# A minibinder on a Nocardia nitroreductase

The binder covers a long helix near the target's N-terminus, the neighbouring strands and loops, and a second helical patch. The target is a deazaflavin-dependent nitroreductase family protein from Nocardia, and the binder has 83 residues in four helices.

Target sequence: MAQDPVRLRRRINKLNGLVKLLQKLGISFSEMHILTVPGRRTGELRTVPLSVLPIAGERYVFQAYGKSAWVANVRAASTVTLSRGRRSSVVRMVELPVAERRTLLRDHVAHGPARLDEWFVKTGLVAEATPAALAEAAERIAVFRIEPA

Starting binder: SERLRRRLLRELLEESEELIAYFEGRGPKELFAAADEEPDDTVFRSVAAVESGDLTQPLSAQVQFFYYQAAMFLRDDSERMLQ

This is the structural model for those sequences.
């Protein structure tokens, strides 16, 4: 138990060090975004990592696991901050109706880039990474389109 | 140089895969449930503690979730950059 936390921290420190060294060599890791949103009860800012998926000229954010409080906070907010590295912008996150979610999940997420379908299986939001199972999960997976504030 | 860059990317890919395997071997659904029960602001405070070098402090579930997800992003980036 004590050795497991030490081992995990060492791996994370090595991971962070490799990232920093590659950034010094000019590599930009562009996949991870940080969402910042006020907590709906307290007003205190909360942060969560998320994947931004570009589809047909638009950018989308998907609920990554089933009990995430950030979805409720986003629903209550008029704007949020979306950050990547040192850059940030204030955006609106417009929640999609179920029919539109279903189309995106079935047609663009199943076997799509960023392995988001695999992530949904790991988090328990869907039973398997197939178009039918993703489409059936549309009511459970909130989807937001990123729009200018 | 390009040779150094490729070597570091391979190391990053390997470390990212090891970290993913660590979390997947320990029950990621339980990790997600624990992270959902924690206060939303835990990630920032605990990430600073990770970088401070205090190796003996347990990581919160939200910090672990953050790094599990980060490792998946870094694996995907490293694979793409090595092609």
């Amino acid at each position: 138990m004590a050795q497991d936390p030490v081992r995990l921290r060492r791996r994370i420190n090595k991971l962070n060090g490799l990232v920093k060294l590659l950034q010094k060599l000019g590599i930009s890791f562009s996949e991870m975004h940080i969402l910042t949103v006020p907590g709906r009860r307290t007003g205190e800012l909360r942060t969560v990592p998320l994947s931004v998926l570009p589809i047909a000229g638009e950018r989308y954010v998907f609920q990554a696991y089933g009990k995430s409080a950030w979805v409720a906070n986003v629903r209550a907010a008029s704007t949020v901050t979306l950050s990547r590295g040192r850059r940030s912008s204030v955006v609106r996150m417009v929640e999609l109706p179920v029919a539109e979610r279903r189309t995106l999940l079935r047609d663009h997420v199943a076997h799509g880039p960023a392995r988001l379908d695999e992530w949904f299986v790991k988090t328990g939001l869907v039973a398997e990474a197939t178009p039918a199972a993703l489409a059936e999960a549309a009511e459970r997976i909130a989807v937001f389109r990123i729009e200018p504030a | 140089s390009e040779r150094l860059r490729r070597r570091l990317l391979r190391e990053l890919l390997e470390e990212s895969e090891e970290l993913i395997a660590y979390f997947e071997g320990r029950g990621p659904k339980e990790l997600f449930a624990a992270a959902d029960e924690e206060p939303d602001d835990t990630v920032f405070r605990s990430v600073a503690a990770v970088e401070s070098g205090d190796l003996t402090q347990p990581l919160s579930a939200q910090v672990q979730f953050f790094y599990y997800q980060a490792a998946m992003f870094l694996r995907d980036d490293s694979e793409r950059m090595l092609q």

Every structure here is predicted, and every binding outcome is inferred from those structures, with nothing measured. All substitutions are in the binder, and each mutant is compared with the parent, the best design so far.

## Helix 4 against the target's loops and strands

D76, in helix 4, forms a salt bridge with target R115. How would you characterise the outcome of D76A? Predicted binding improves, and this mutant becomes the parent. Alanine still touches R115, binder F73 gains target L53 and L116, and like-charge approaches by binder R75 and D77 disappear. Better seating of the helix may outweigh the lost bridge.

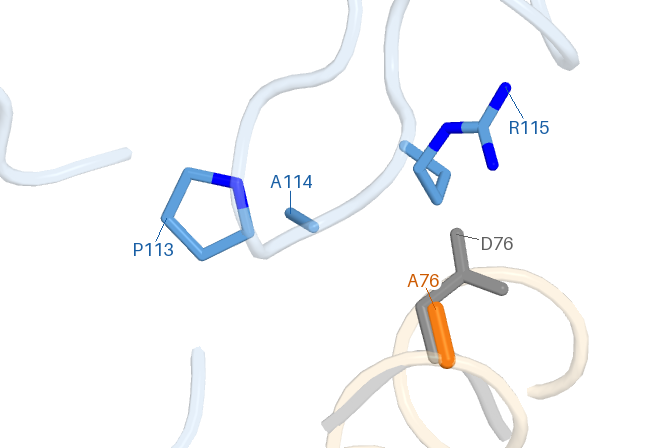
D76A, with the old binder laid onto the new pose, shows the old side chain in gray, the new in orange and target P113, A114 and R115 in blue. Each close-up shows one of several predicted models, with close polar atoms joined by dashes; the text follows the consensus of the predictions, so the two can differ.

F66, in the same helix, rests against target M32, P49, L50 and S51. Is F66D neutral for binding? No, it is predicted to be detrimental. Aspartate keeps only P49, probably leaving a charge where a broad nonpolar ring fits better.

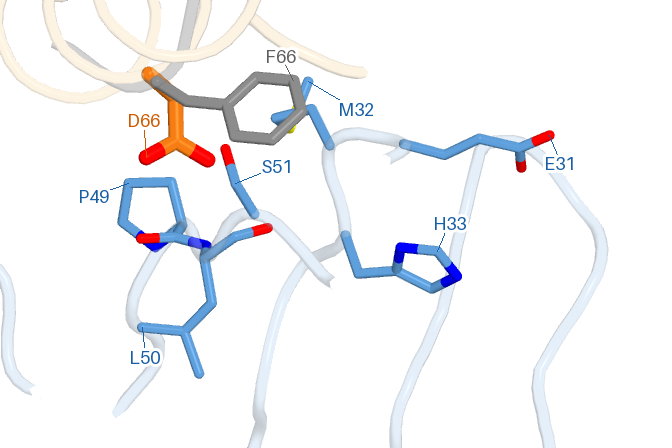
F66D beside target M32, P49, L50 and S51.

## Around the target's N-terminus

R26, in helix 1, touches target Q3. Does R26Q favour or disfavour complex formation? Neither, in the model. Glutamine meets target A2 instead, which suggests that this edge contact matters little.

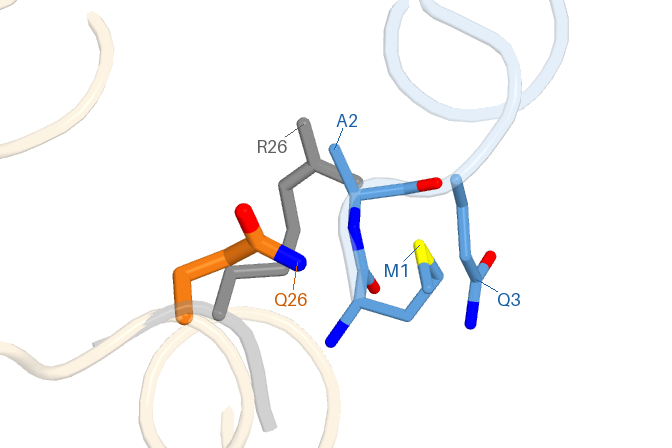
R26Q near target M1, A2 and Q3.

Loop residue T56 has no lasting contact with the target. How does T56Q fare against the parent? It is predicted to fare about equally. Glutamine also finds no steady partner, the likely reason so little changes.

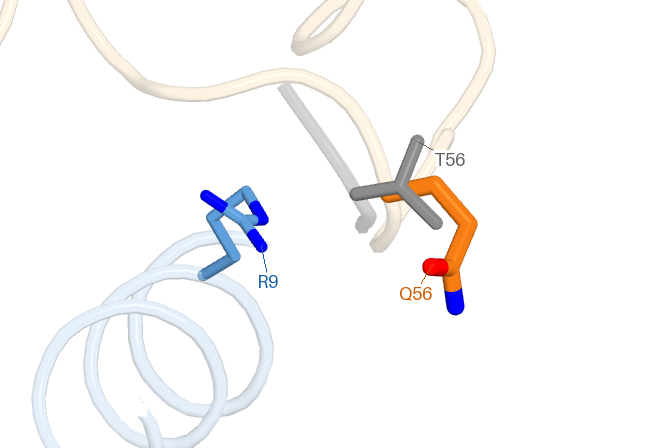
T56Q with target R9.

Loop residue L59 lies against target L8 and R9, while D77 in helix 4 touches target F29. Do L59R and D77P together make a better or a worse binder? A worse one, by prediction. Arginine loses both contacts, proline touches target F29 and E31, and the binder shifts. Lost hydrophobic packing or a helix strained by proline could each be responsible.

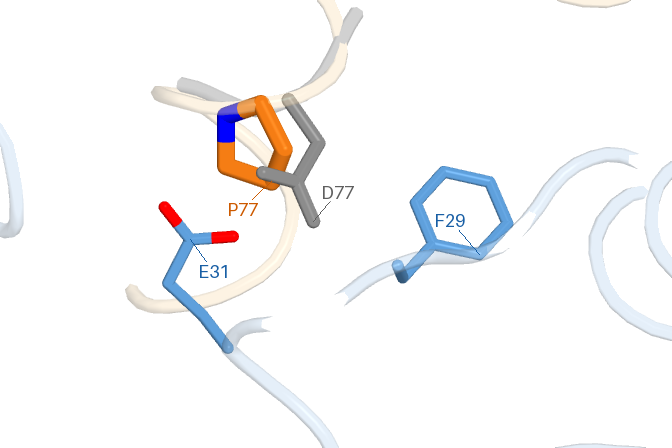
D77P near target F29 and E31, with the old binder laid onto the new pose.

Q57, in the same loop as L59, hydrogen-bonds through its backbone to target R9. Which way does Q57V shift affinity? Neither way; predicted affinity is about unchanged. Valine only grazes R9, so that bond appears dispensable.

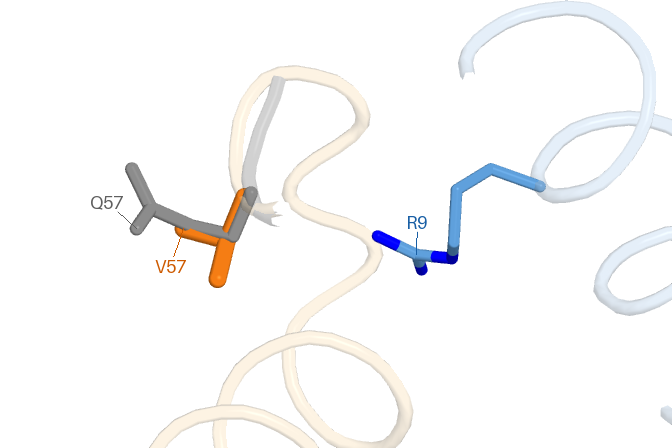
Q57V beside target R9.

## The target's W119 patch and nearby strands

R5 in helix 1 touches target I27, and M72 in helix 4 spans target E118, W119 and K122. What is the outcome of R5K with M72L? Predicted binding is impaired. Lysine moves to target L25 and hydrogen-bonds to its backbone, while leucine keeps W119 and K122 but loses E118. Methionine's reach may matter, though the pair cannot tell us which substitution is responsible.

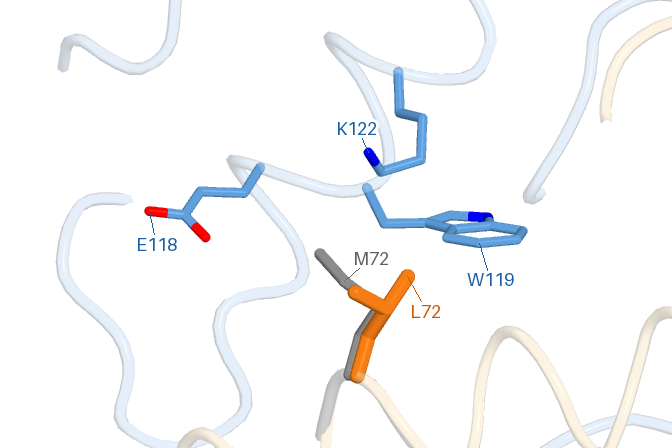
M72L with target E118, W119 and K122.

F44, in helix 3, only brushes target T47. Is F44A a neutral change? No, it is predicted to be beneficial, and it joins D76A in the parent. Alanine brushes T47 just as lightly, so the contacts do not explain the gain.

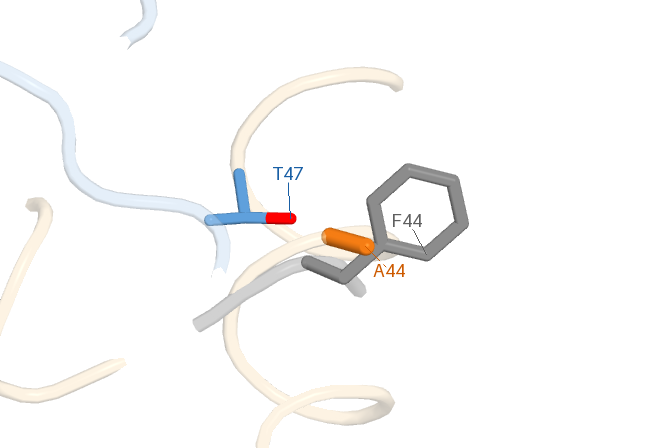
F44A near target T47.

F65 in helix 4 sits against target A64, Y65 and W119, and binder R5 still touches target I27. Is complex formation favoured or disfavoured by R5K with F65V? The prediction favours it, and both substitutions are carried forward. Lysine again bonds to the backbone of target L25, valine keeps Y65 and W119, and binder R75 gains a salt bridge with target E118. The smaller valine may let helix 4 settle, but neither substitution is tested alone.

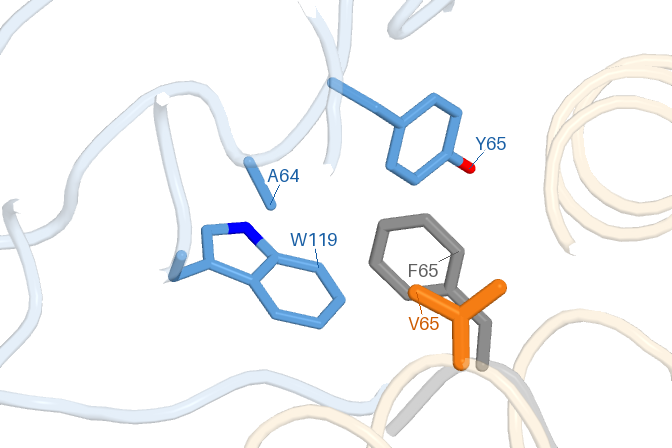
F65V among target A64, Y65 and W119.

V47 in helix 3 nestles against target I34 and P49, and R80 in helix 4 hydrogen-bonds to the backbone of target P113. How does a mutant with V47I and R80G fare? Far worse, in the prediction. Neither new residue holds a steady contact, and the binder moves. Isoleucine may crowd the strands, or glycine may remove an anchor and loosen its helix.

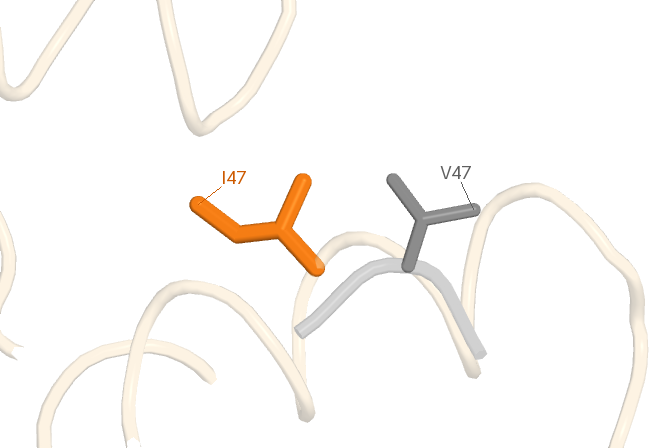
V47I, with the old binder laid onto the new pose and no target residue near enough to draw.

Q62, in helix 4, touches target P49. Does Q62F make a better or a worse binder? A far worse one is predicted. The ring reaches target V48, P49 and Y65, but binder V43 loses P49 and binder D40 loses its bond to the backbone of target T47. The added bulk probably disturbs helix 3, so extra contacts at one position can come at a cost elsewhere.

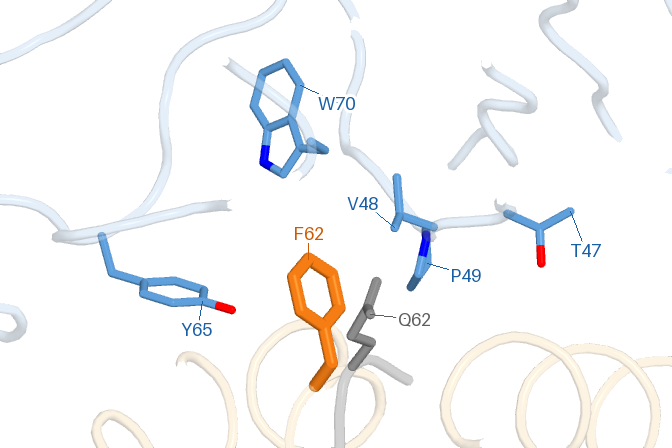
Q62F beside target V48, P49 and Y65.

## Binder helices 1 and 2

K5 touches target L25 and bonds to its backbone. In which direction does K5V move affinity? In neither; it is expected to stay about level. Valine lies against target L25 and I27, and that nonpolar contact may make up for the hydrogen bond.

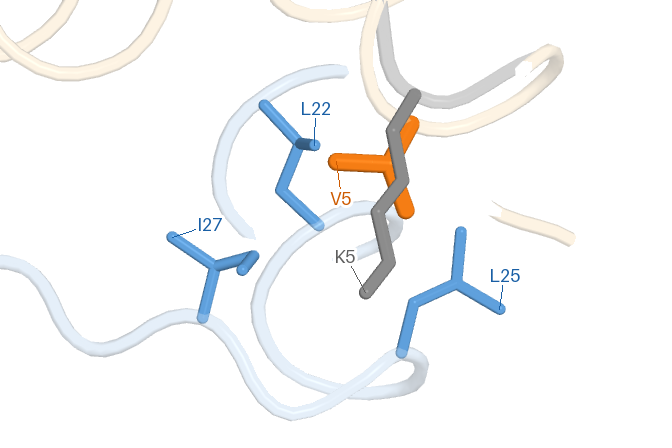
K5V near target L22, L25 and I27.

F32, in helix 2, spans target Y65, W119 and T123. What does F32K do to binding? It impairs predicted binding. Lysine retains only Y65, and a flexible, charged chain is probably a poor replacement for a ring on this aromatic patch.

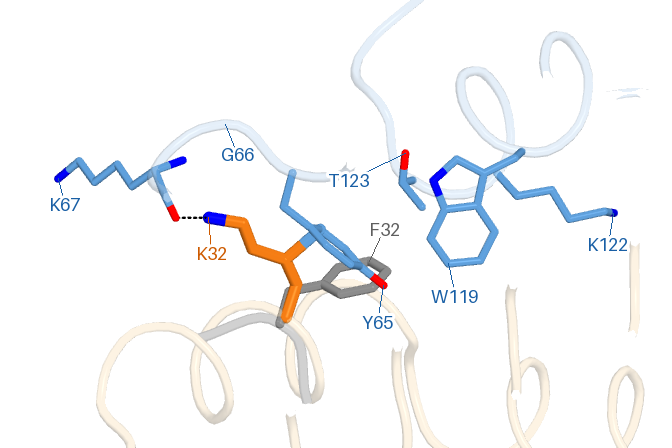
F32K with target Y65, W119 and T123.

E15, in helix 1, forms salt bridges with target R11 and K14 and touches target L18. Is the charge reversal E15R neutral? Yes, it is computed to be neutral. The bridges go, but arginine still lies along K14 and L18. Salt bridges open to water often contribute little, which may be the case here.

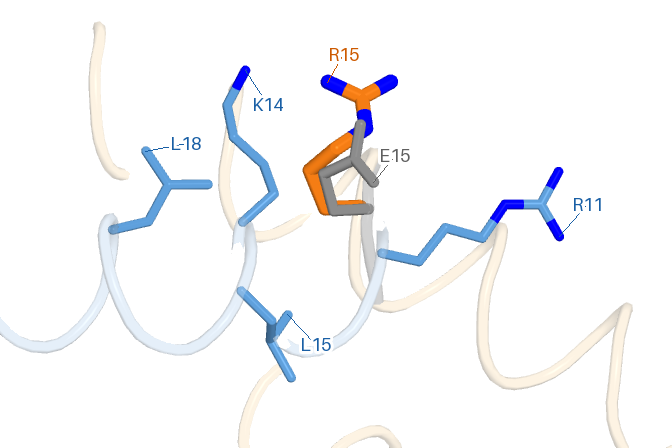
E15R beside target R11, K14 and L18.

The parent keeps E15 and its bridges, and its M81 in helix 4 touches target I27. Do E15Q and M81E favour or disfavour the complex? Neither; modelled formation is about the same. Glutamine hydrogen-bonds to target R11, glutamate keeps I27, and binder E11 picks up a salt bridge with target K14, perhaps in compensation.

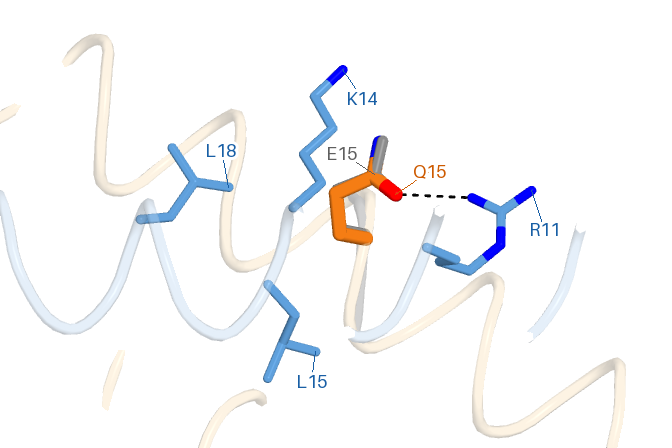
E15Q beside target R11, K14 and L18.

## Contacts with the target's helices

Y22, in helix 1, leans on target P5 and L8. Does Y22W give a better or a worse binder? Neither; the prediction stays comparable. Tryptophan keeps only L8, suggesting that either ring can cover this leucine.

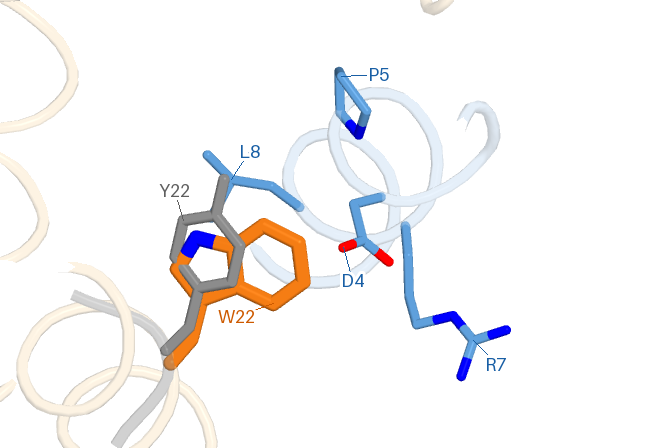
Y22W near target P5 and L8.

Q69, in helix 4, rests against target W119. Which way does Q69D shift affinity? Downward; predicted affinity drops steeply. Aspartate still touches W119, while binder E24, F32 and V43 lose packing against target K122, Y65 and T47, respectively. A shorter, charged side chain may be costly to shield from water here.

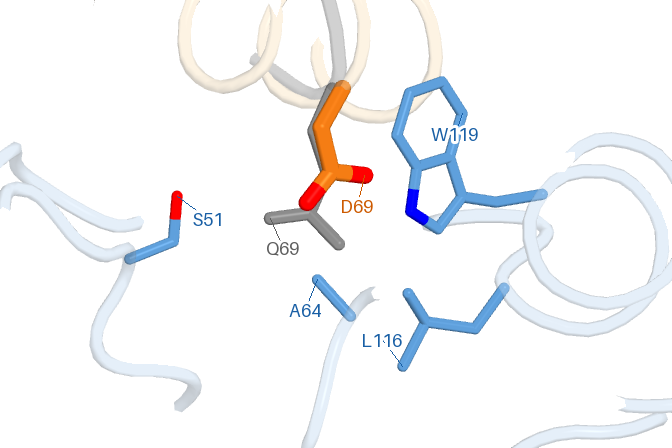
Q69D among target S51, A64, L116 and W119.

L12, in helix 1, fits among target L15, L18, L22 and F29. How would you characterise L12Y? Predicted binding is severely impaired. Tyrosine keeps those partners and adds target V19, but binder L74 loses V19. The larger ring and its hydroxyl probably suit this hydrophobic groove poorly.

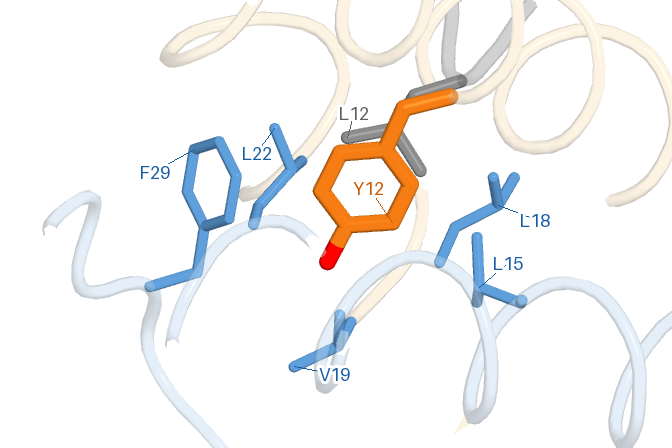
L12Y among target L15, L18, V19, L22 and F29.

## The whole interface

The best design carries R5K, F44A, F65V and D76A. It is predicted to bind far better than the start, with a confidently modelled interface.

Its sequence: SERLKRRLLRELLEESEELIAYFEGRGPKELFAAADEEPDDTVARSVAAVESGDLTQPLSAQVQVFYYQAAMFLRADSERMLQ

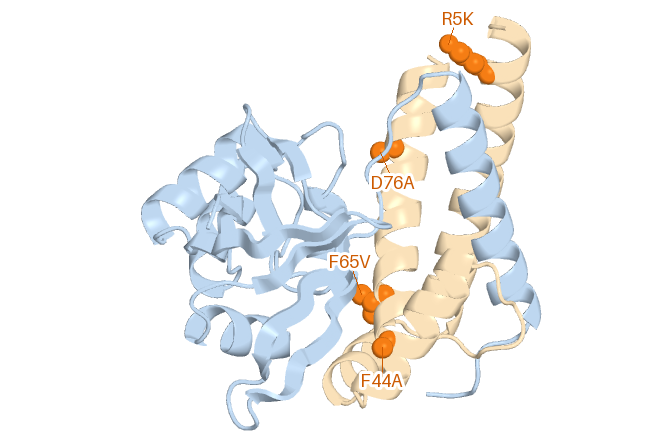
The final complex, with the target pale blue, the binder pale orange and side chains that differ from the start as orange spheres.

What, then, does this target want? Along its long helix, the predictions favour a hydrophobic face built from binder L8, L9, L12, L19 and L74, with leucine much preferred to tyrosine at 12. They favour phenylalanine over the charged replacements tried at binder positions 32 and 66, glutamine at 62 and 69, and alanine at 44 and 76. Support for binder V65, and for keeping V47, L59, M72, D77 and R80, comes only from paired substitutions. Binder positions 5, 15, 22, 26, 56, 57 and 81 appear tolerant of the changes tried.

The predictions argue against an acid at binder position 66 or 69, lysine at 32, and a bulky ring at 12 or 62. Overall, they favour uncharged side chains of fitting size at the centre of the interface, and place less weight on the salt bridges tested at its edge.